Interviewer: The target is a phosphopantetheine-binding protein from Cyanophyceae, with this sequence: MSDTNQAKLFEILATVAETDVGKVSSEIDLTALGLSSIDVTEVMFEIEEEFLVEFPDQEDITKRFDGLKTVNDLLTIVNTLIAEKEGG

The starting nanobody, numbered sequentially along the chain, is: EVQLVESGGGLVQAGESLRLSCAASGSVGIIKFAGWYRQPPGKQREGVAAILGSGSTHYAESVKGRFAISKANAKNTVYLQMNSLRPEDTAVYYCKVIIASGRYWGQGTQVTVSS

Modelled complex:
Amino acid sequence: MSDTNQAKLFEILATVAETDVGKVSSEIDLTALGLSSIDVTEVMFEIEEEFLVEFPDQEDITKRFDGLKTVNDLLTIVNTLIAEKEGG
Amino acid sequence: EVQLVESGGGLVQAGESLRLSCAASGSVGIIKFAGWYRQPPGKQREGVAAILGSGSTHYAESVKGRFAISKANAKNTVYLQMNSLRPEDTAVYYCKVIIASGRYWGQGTQVTVSS
Repeated sequence: MSDTNQAKLFEILATVAETDVGKVSSEIDLTALGLSSIDVTEVMFEIEEEFLVEFPDQEDITKRFDGLKTVNDLLTIVNTLIAEKEGG
Repeated sequence: EVQLVESGGGLVQAGESLRLSCAASGSVGIIKFAGWYRQPPGKQREGVAAILGSGSTHYAESVKGRFAISKANAKNTVYLQMNSLRPEDTAVYYCKVIIASGRYWGQGTQVTVSS
């Protein structure tokens, strides 16, 4: 199971948001963590480094996914990108 | 050990320009991510601009069209060009750099914009 991937994502979010990892849950909105657009850019960079994936352009994210509002939305995108890299 | 030194801050009048520099020393390698952040007096630090190793740039809405982030990899230096400065841009500006060895913050440089 990808509990390790979720744990790593939660740590990235908590670090960038400068909050306790215990306040991060899959159901919470990214905005509720206080993340600005530059903070989200930093989160995406940290994810790319941690999981060795590349996020598509923002337009492509909108087209390929149901949106990016919650932590679970972000996790879904990350798992999809990892699967594409490995399943190729 | 890596050290970041910001420079270029100061006191300017609204409408003027400043250019901030963030020079990294030590064993830096390739800059993977660099960002400028600012902390206005009595407020929380906020992101201003970011540049990725690819050269892709990102800006906070409040500074789009006025600020430009860039980097000179050969000099291990990150820049923030700040045009059309406003009093609300007054803050301590910090650079953050991410390289293979870790994440580093500068000590900050004061920018004060008078009306």

Designer: All the structures and binding outcomes here are computed rather than measured.

Interviewer: What effect does F33N+L52V have on the nanobody's affinity for the target?

Designer: Predicted affinity decreases, so we keep the starting design. Its F33, in CDR1, lies against the target's helical E42 and F45, while L52, in CDR2, only grazes F45. The variant cannot be placed reliably, so it has no new contacts to read. Smaller side chains may cover F45 less well, but I can't separate the two mutations.

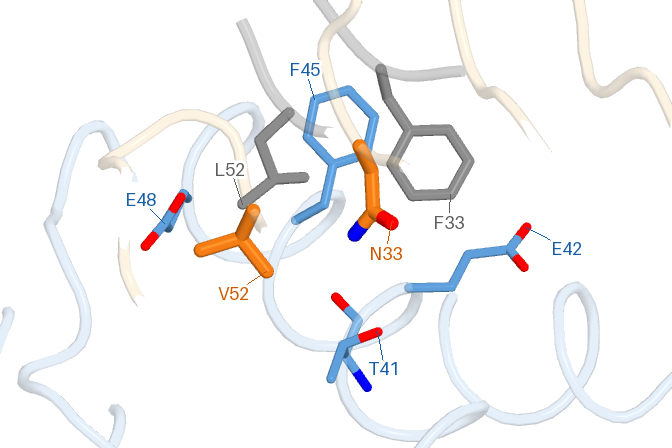
F33N+L52V near target T41, E42, F45 and E48, with old side chains in gray, new ones in orange and target residues in blue. These views use one predicted model apiece and draw its polar contacts as dashes; some don't hold up in repeat predictions, and the text doesn't count them.

Interviewer: Is binding lower or higher after A50Q+I99T?

Designer: Much higher, in the prediction, and this becomes the best design so far. In CDR2, A50 hardly reaches the target's I38 and T41. The longer glutamine rests against both and hydrogen-bonds to the backbone of I38, although the nanobody's Y37 loses its contact with I38. Position 99, in CDR3, has no lasting target contact with either side chain. That suggests Q50 is responsible, but the mutations come together, and both carry forward.

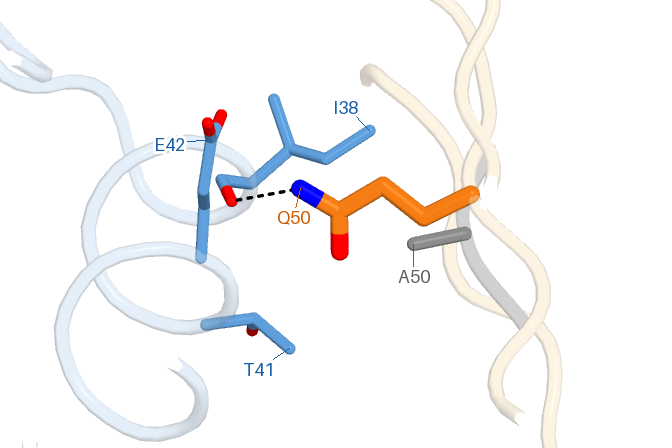
A50Q with target residues I38, T41 and E42.

Interviewer: Would F33G be worth keeping?

Designer: No, predicted binding declines sharply. Glycine removes the whole side chain that covers the target's E42 and F45, and the model finds no dependable arrangement for the complex. The aromatic ring probably fills important space there, and glycine may also loosen CDR1.

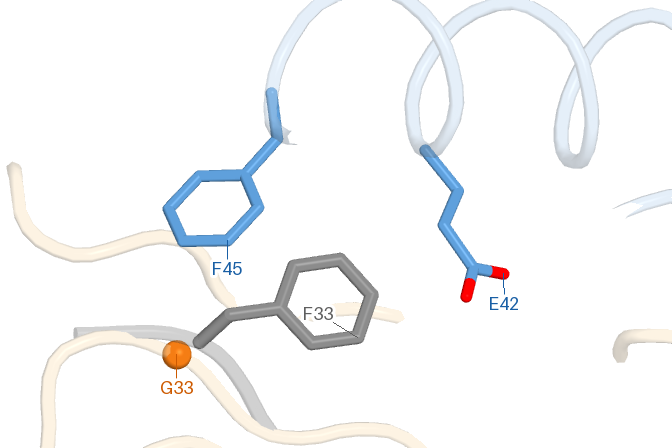
F33G, laid onto the earlier design's pose, with target E42 and F45.

Interviewer: What's R103L likely to do to binding?

Designer: Likely diminish it a great deal. R103, in CDR3, forms a salt bridge with the target's E46, whereas leucine only brushes that residue. A hydrocarbon side chain offers a carboxylate neither a charge nor a hydrogen bond, which plausibly contributes to the loss.

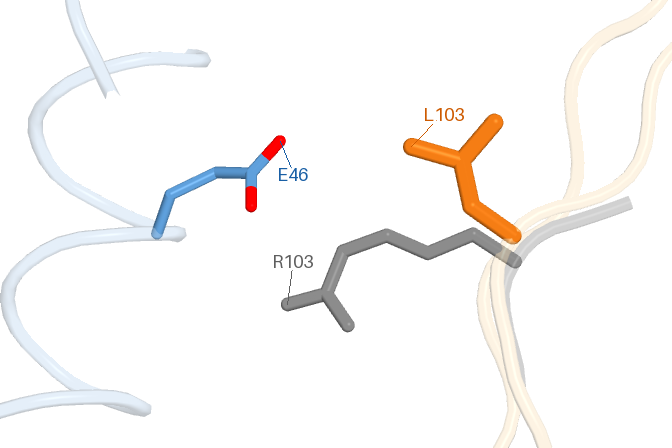
R103L beside target E46.

Interviewer: Would K32D+L52F be a stronger or a weaker candidate?

Designer: Much weaker, the model suggests. K32, in CDR1, lies along the target's F45 and forms a salt bridge with E49. Aspartate keeps the F45 contact but puts a negative charge close to E49. At position 52, leucine now sits against F45, and phenylalanine reaches T41 as well. The nanobody's K96 also gains a salt bridge to the target's E46. I suspect charge repulsion outweighs these additions, though the larger ring could share the blame.

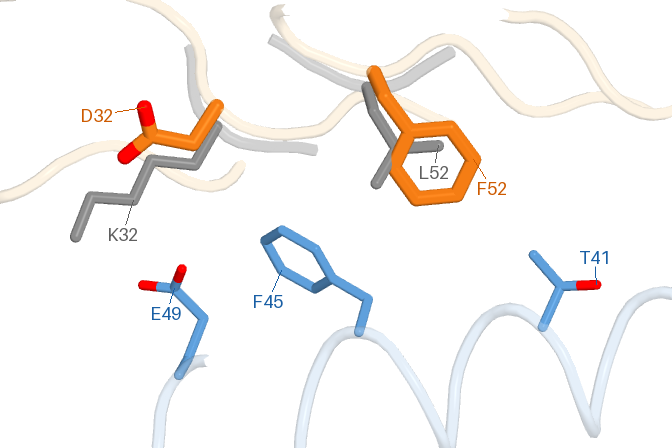
K32D+L52F with target T41, F45 and E49.

Interviewer: How should K32W+H58W rank against the best design so far?

Designer: Far below it in predicted binding. Tryptophan cannot reproduce K32's salt bridge to the target's E49, and in CDR2 it replaces a compact histidine that rests on the target's T41. The variant's placement is uncertain, so lost charge and crowding are only possible explanations.

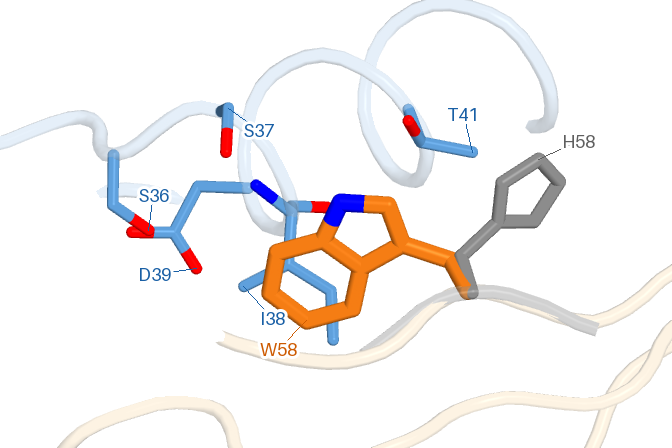
H58W, laid onto the earlier design's pose, with target S36, S37, I38, D39 and T41.

Interviewer: How does R103G affect affinity?

Designer: Predicted affinity decreases. The salt bridge to the target's E46 disappears, and glycine makes no consistent contact in its place. This again points to the value of arginine, though the contacts don't explain why glycine costs less than leucine.

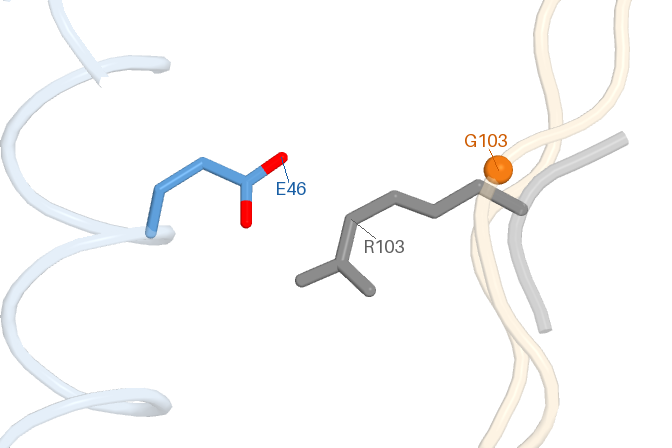
R103G beside target E46.

Interviewer: After H58S+I98K, is binding lower or higher?

Designer: It is predicted to be much lower. The nanobody's H58 leans on the target's T41, and I98, in CDR3, leans on F45. Serine shortens the first side chain, while lysine swaps a branched hydrophobic group for a flexible, charged one. Either could spoil the fit, and the model gives no trustworthy complex to help decide.

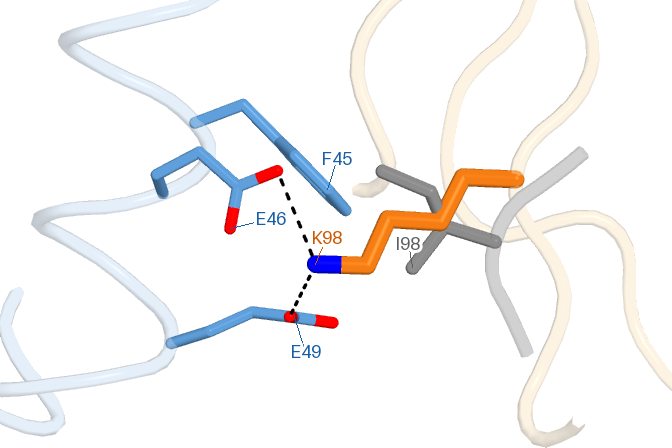
I98K with target F45, E46 and E49.

Interviewer: If we adopted K32R+Y59F, would it be worth keeping?

Designer: Not especially; predicted binding barely changes, and the best design so far stays. Like lysine, arginine at 32 lies against the target's F45 and pairs with E49. Both offer a long stem for the ring and a positive tip for the acid. In CDR2, position 59 just skims the target's I38 with or without its hydroxyl.

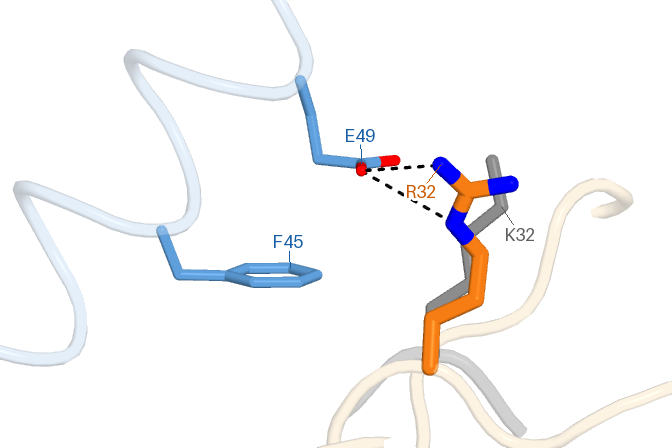
K32R with target F45 and E49.

Interviewer: What is Y59L+R103Y likely to do?

Designer: Likely weaken binding greatly. The nanobody's Y59 has only a glancing contact with the target's I38, whereas R103 supplies a positive partner for E46 that tyrosine cannot replace. Losing it would fit the other results at 103, but the modelled complex is unreliable and Y59L may contribute too.

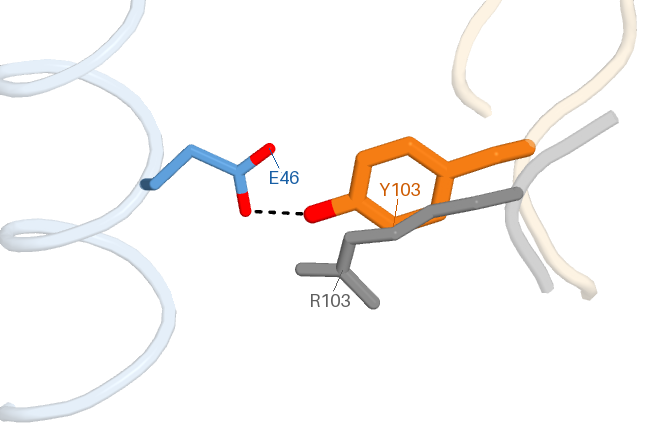
R103Y beside target E46.

Interviewer: Is Y59K+R103K a stronger candidate or a weaker one?

Designer: Weaker, it seems from the prediction. Lysine at 103 keeps the salt bridge to the target's E46, and lysine at 59 grazes I38 much as tyrosine does. The contacts therefore don't explain the decline. Arginine's broad, flat tip may engage a carboxylate better, but this pair alone can't show that.

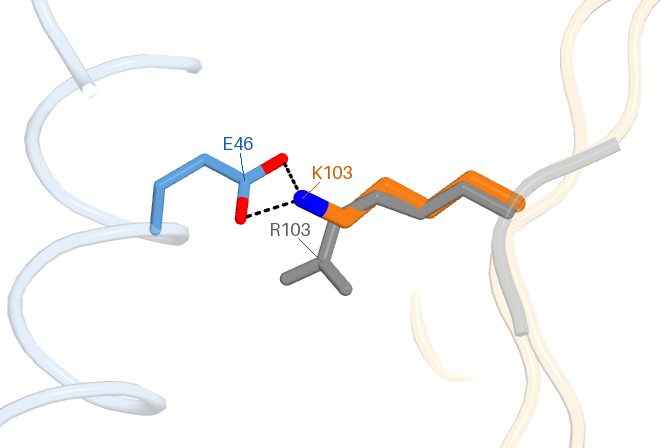
R103K beside target E46.

Interviewer: Where does L52R rank against the best design so far?

Designer: Above it in predicted binding, so it takes over, carrying A50Q+I99T along. Leucine at 52 rests against the target's F45. Arginine preserves that contact and adds a hydrogen bond to the backbone of T41, while the nanobody's Q50 gains its own hydrogen bond to T41. The benefit probably comes from adding polar anchors while keeping the ring covered, and a positive charge should suit this acidic surface.

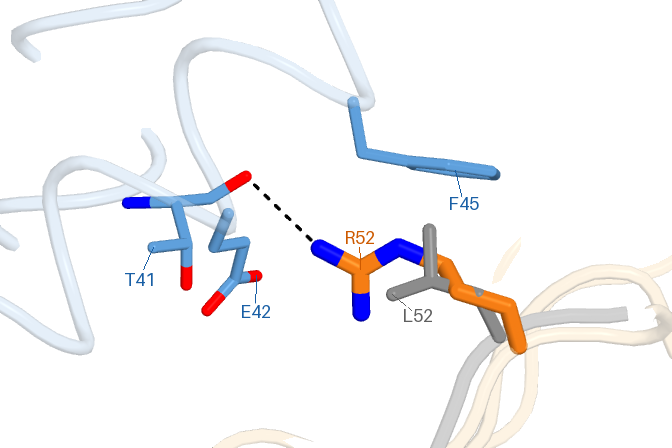
L52R with target T41, E42 and F45.

Interviewer: What is the effect of F33Q on affinity?

Designer: Computed affinity decreases steeply. Like phenylalanine, glutamine touches the target's E42 and F45, and it adds a hydrogen bond to E46. But its neighbours rearrange. The nanobody's Y37 shifts its packing from the target's E42 to I38, and I98 shifts from F45 to E42. Q50 loses its backbone bond to I38, while R52 gains a salt bridge to the target's E48. I infer that the aromatic ring supports a fit that the new polar contacts cannot make up for.

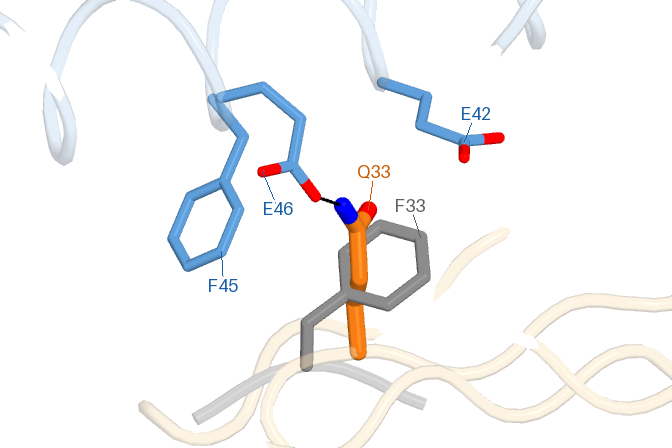
F33Q with target E42, F45 and E46.

Interviewer: Does F33S leave binding lower or higher?

Designer: Far lower, according to the model. Serine still touches the target's F45 but loses E42. The nanobody's Q50 gives up both its packing and its backbone bond at I38, and Y37 stops resting on E42. New contacts appear, with Y37 hydrogen-bonding to the target's D39, R52 pairing with E48 and I98 touching E42. As with glutamine, removing the ring seems to disturb the CDR2 anchor.

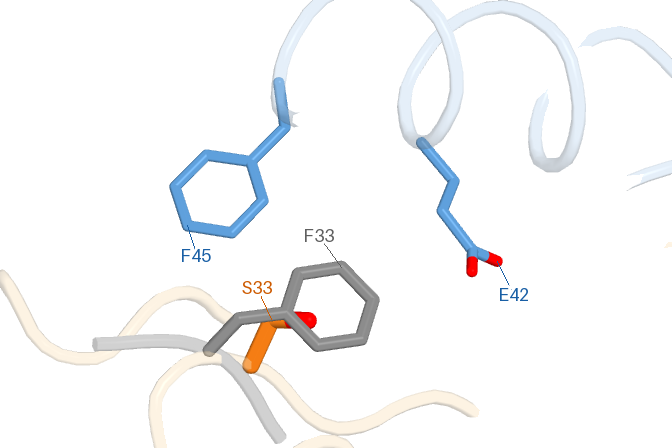
F33S with target E42 and F45.

Interviewer: Would F33S+K96E be one to keep?

Designer: No, predicted binding falls heavily. Besides removing the ring at 33, it reverses the charge of K96, the CDR3 residue that forms a salt bridge with the target's E42. No convincing complex emerges. Repulsion is plausible, but F33S is already very damaging alone, so the cost of K96E is unknown.

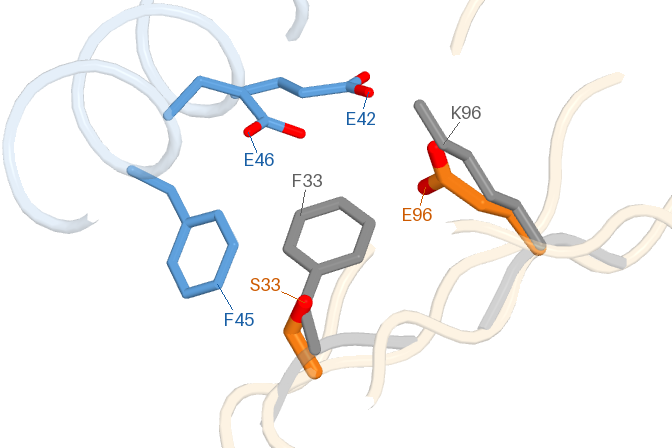
F33S+K96E, laid onto the earlier design's pose, with target E42, F45 and E46.

Interviewer: What's Q50R likely to do to binding?

Designer: Likely diminish it severely. The nanobody's Q50 fits against the target's I38 and hydrogen-bonds to both that residue's backbone and T41. With arginine, the model cannot settle on a binding arrangement. Glutamine's amide can donate and accept hydrogen bonds, while arginine's side chain only donates and may be too long for this spot.

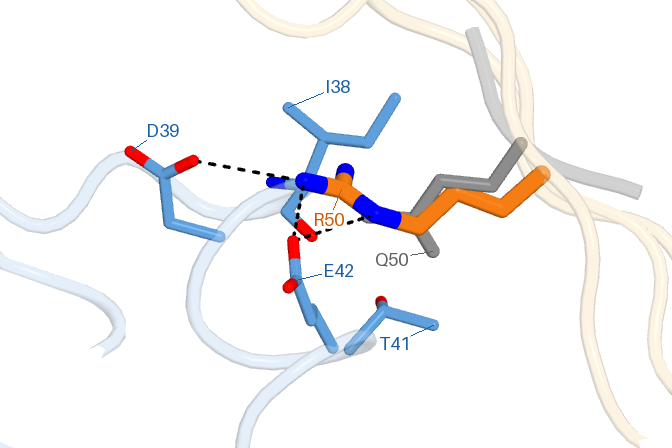
Q50R with target I38, D39, T41 and E42.

Interviewer: Would K96R make a stronger or a weaker candidate?

Designer: It is predicted to be much weaker. Lysine at 96 pairs with the target's E42, and arginine pairs with both E42 and E46, so the contacts don't account for the loss. The bulkier tip might crowd its neighbours or compete with the nanobody's R103 for E46, but that is conjecture.

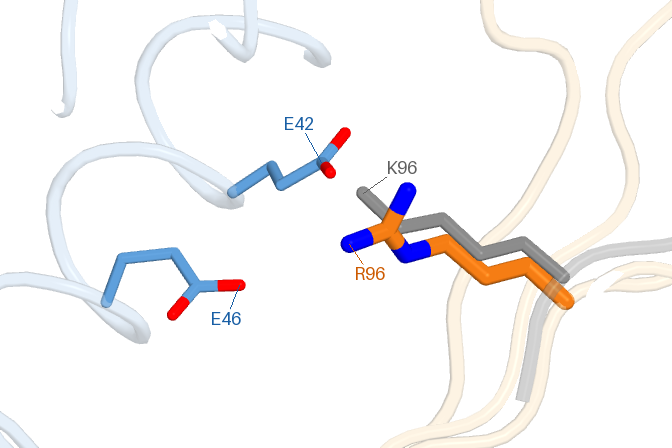
K96R with target E42 and E46.

Interviewer: How should Y59K rank against the best design so far?

Designer: Level with it in predicted binding, so it isn't adopted. Tyrosine and lysine both make only faint contact with the target's I38. This suggests that R103K is behind the decline of Y59K+R103K, although that design lacks L52R.

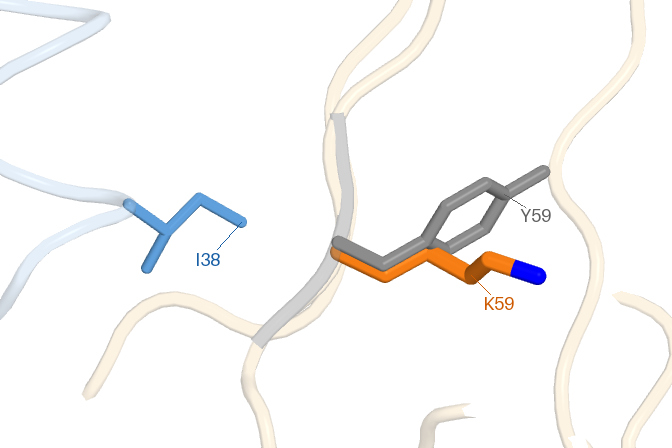
Y59K beside target I38.

Interviewer: Which design is best overall?

Designer: The one carrying A50Q+L52R+I99T. It is predicted to bind far better than the start, with a confidently modelled interface. Its sequence is: EVQLVESGGGLVQAGESLRLSCAASGSVGIIKFAGWYRQPPGKQREGVAQIRGSGSTHYAESVKGRFAISKANAKNTVYLQMNSLRPEDTAVYYCKVITASGRYWGQGTQVTVSS

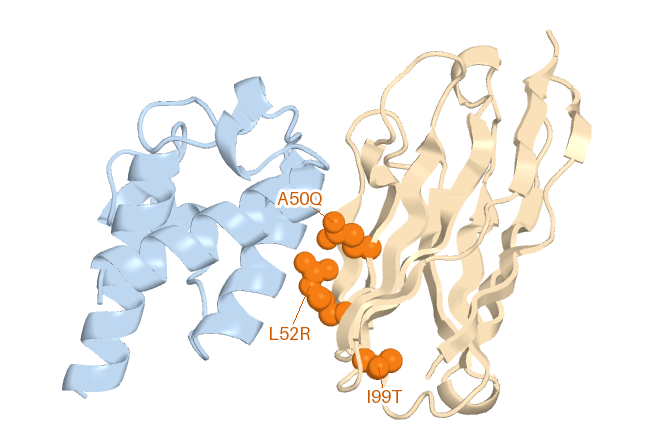
The whole final complex, with the target in pale blue, the nanobody in pale orange and side chains that differ from the start as orange spheres.

Interviewer: What does this target want from a binder?

Designer: The predictions favor hydrophobic cover for the target's F45, with positive charges placed to meet the surrounding glutamates. On the nanobody, that means an aromatic F33, supported by I98 and the stems of residues 32 and 52. Lysine or arginine at 32 meets the target's E49, lysine at 96 meets E42, and arginine at 103 meets E46.

In CDR2, they favor glutamine at 50 and arginine at 52, which hydrogen-bond to the target's backbone at I38 and T41, with H58 also resting on T41. The framework contributes too, though it is never mutated here: Y37 bonds to the target's E42, Q44 to the backbone of A17, and R45 pairs with E18. The nanobody's position 59 appears tolerant.

The predictions argue against small or polar replacements for F33, losing arginine at 103, and probably acidic residues facing the glutamates. They also disfavor arginine at 50 or 96, so even on this acidic surface, a positive side chain seems to help only where its length and shape fit.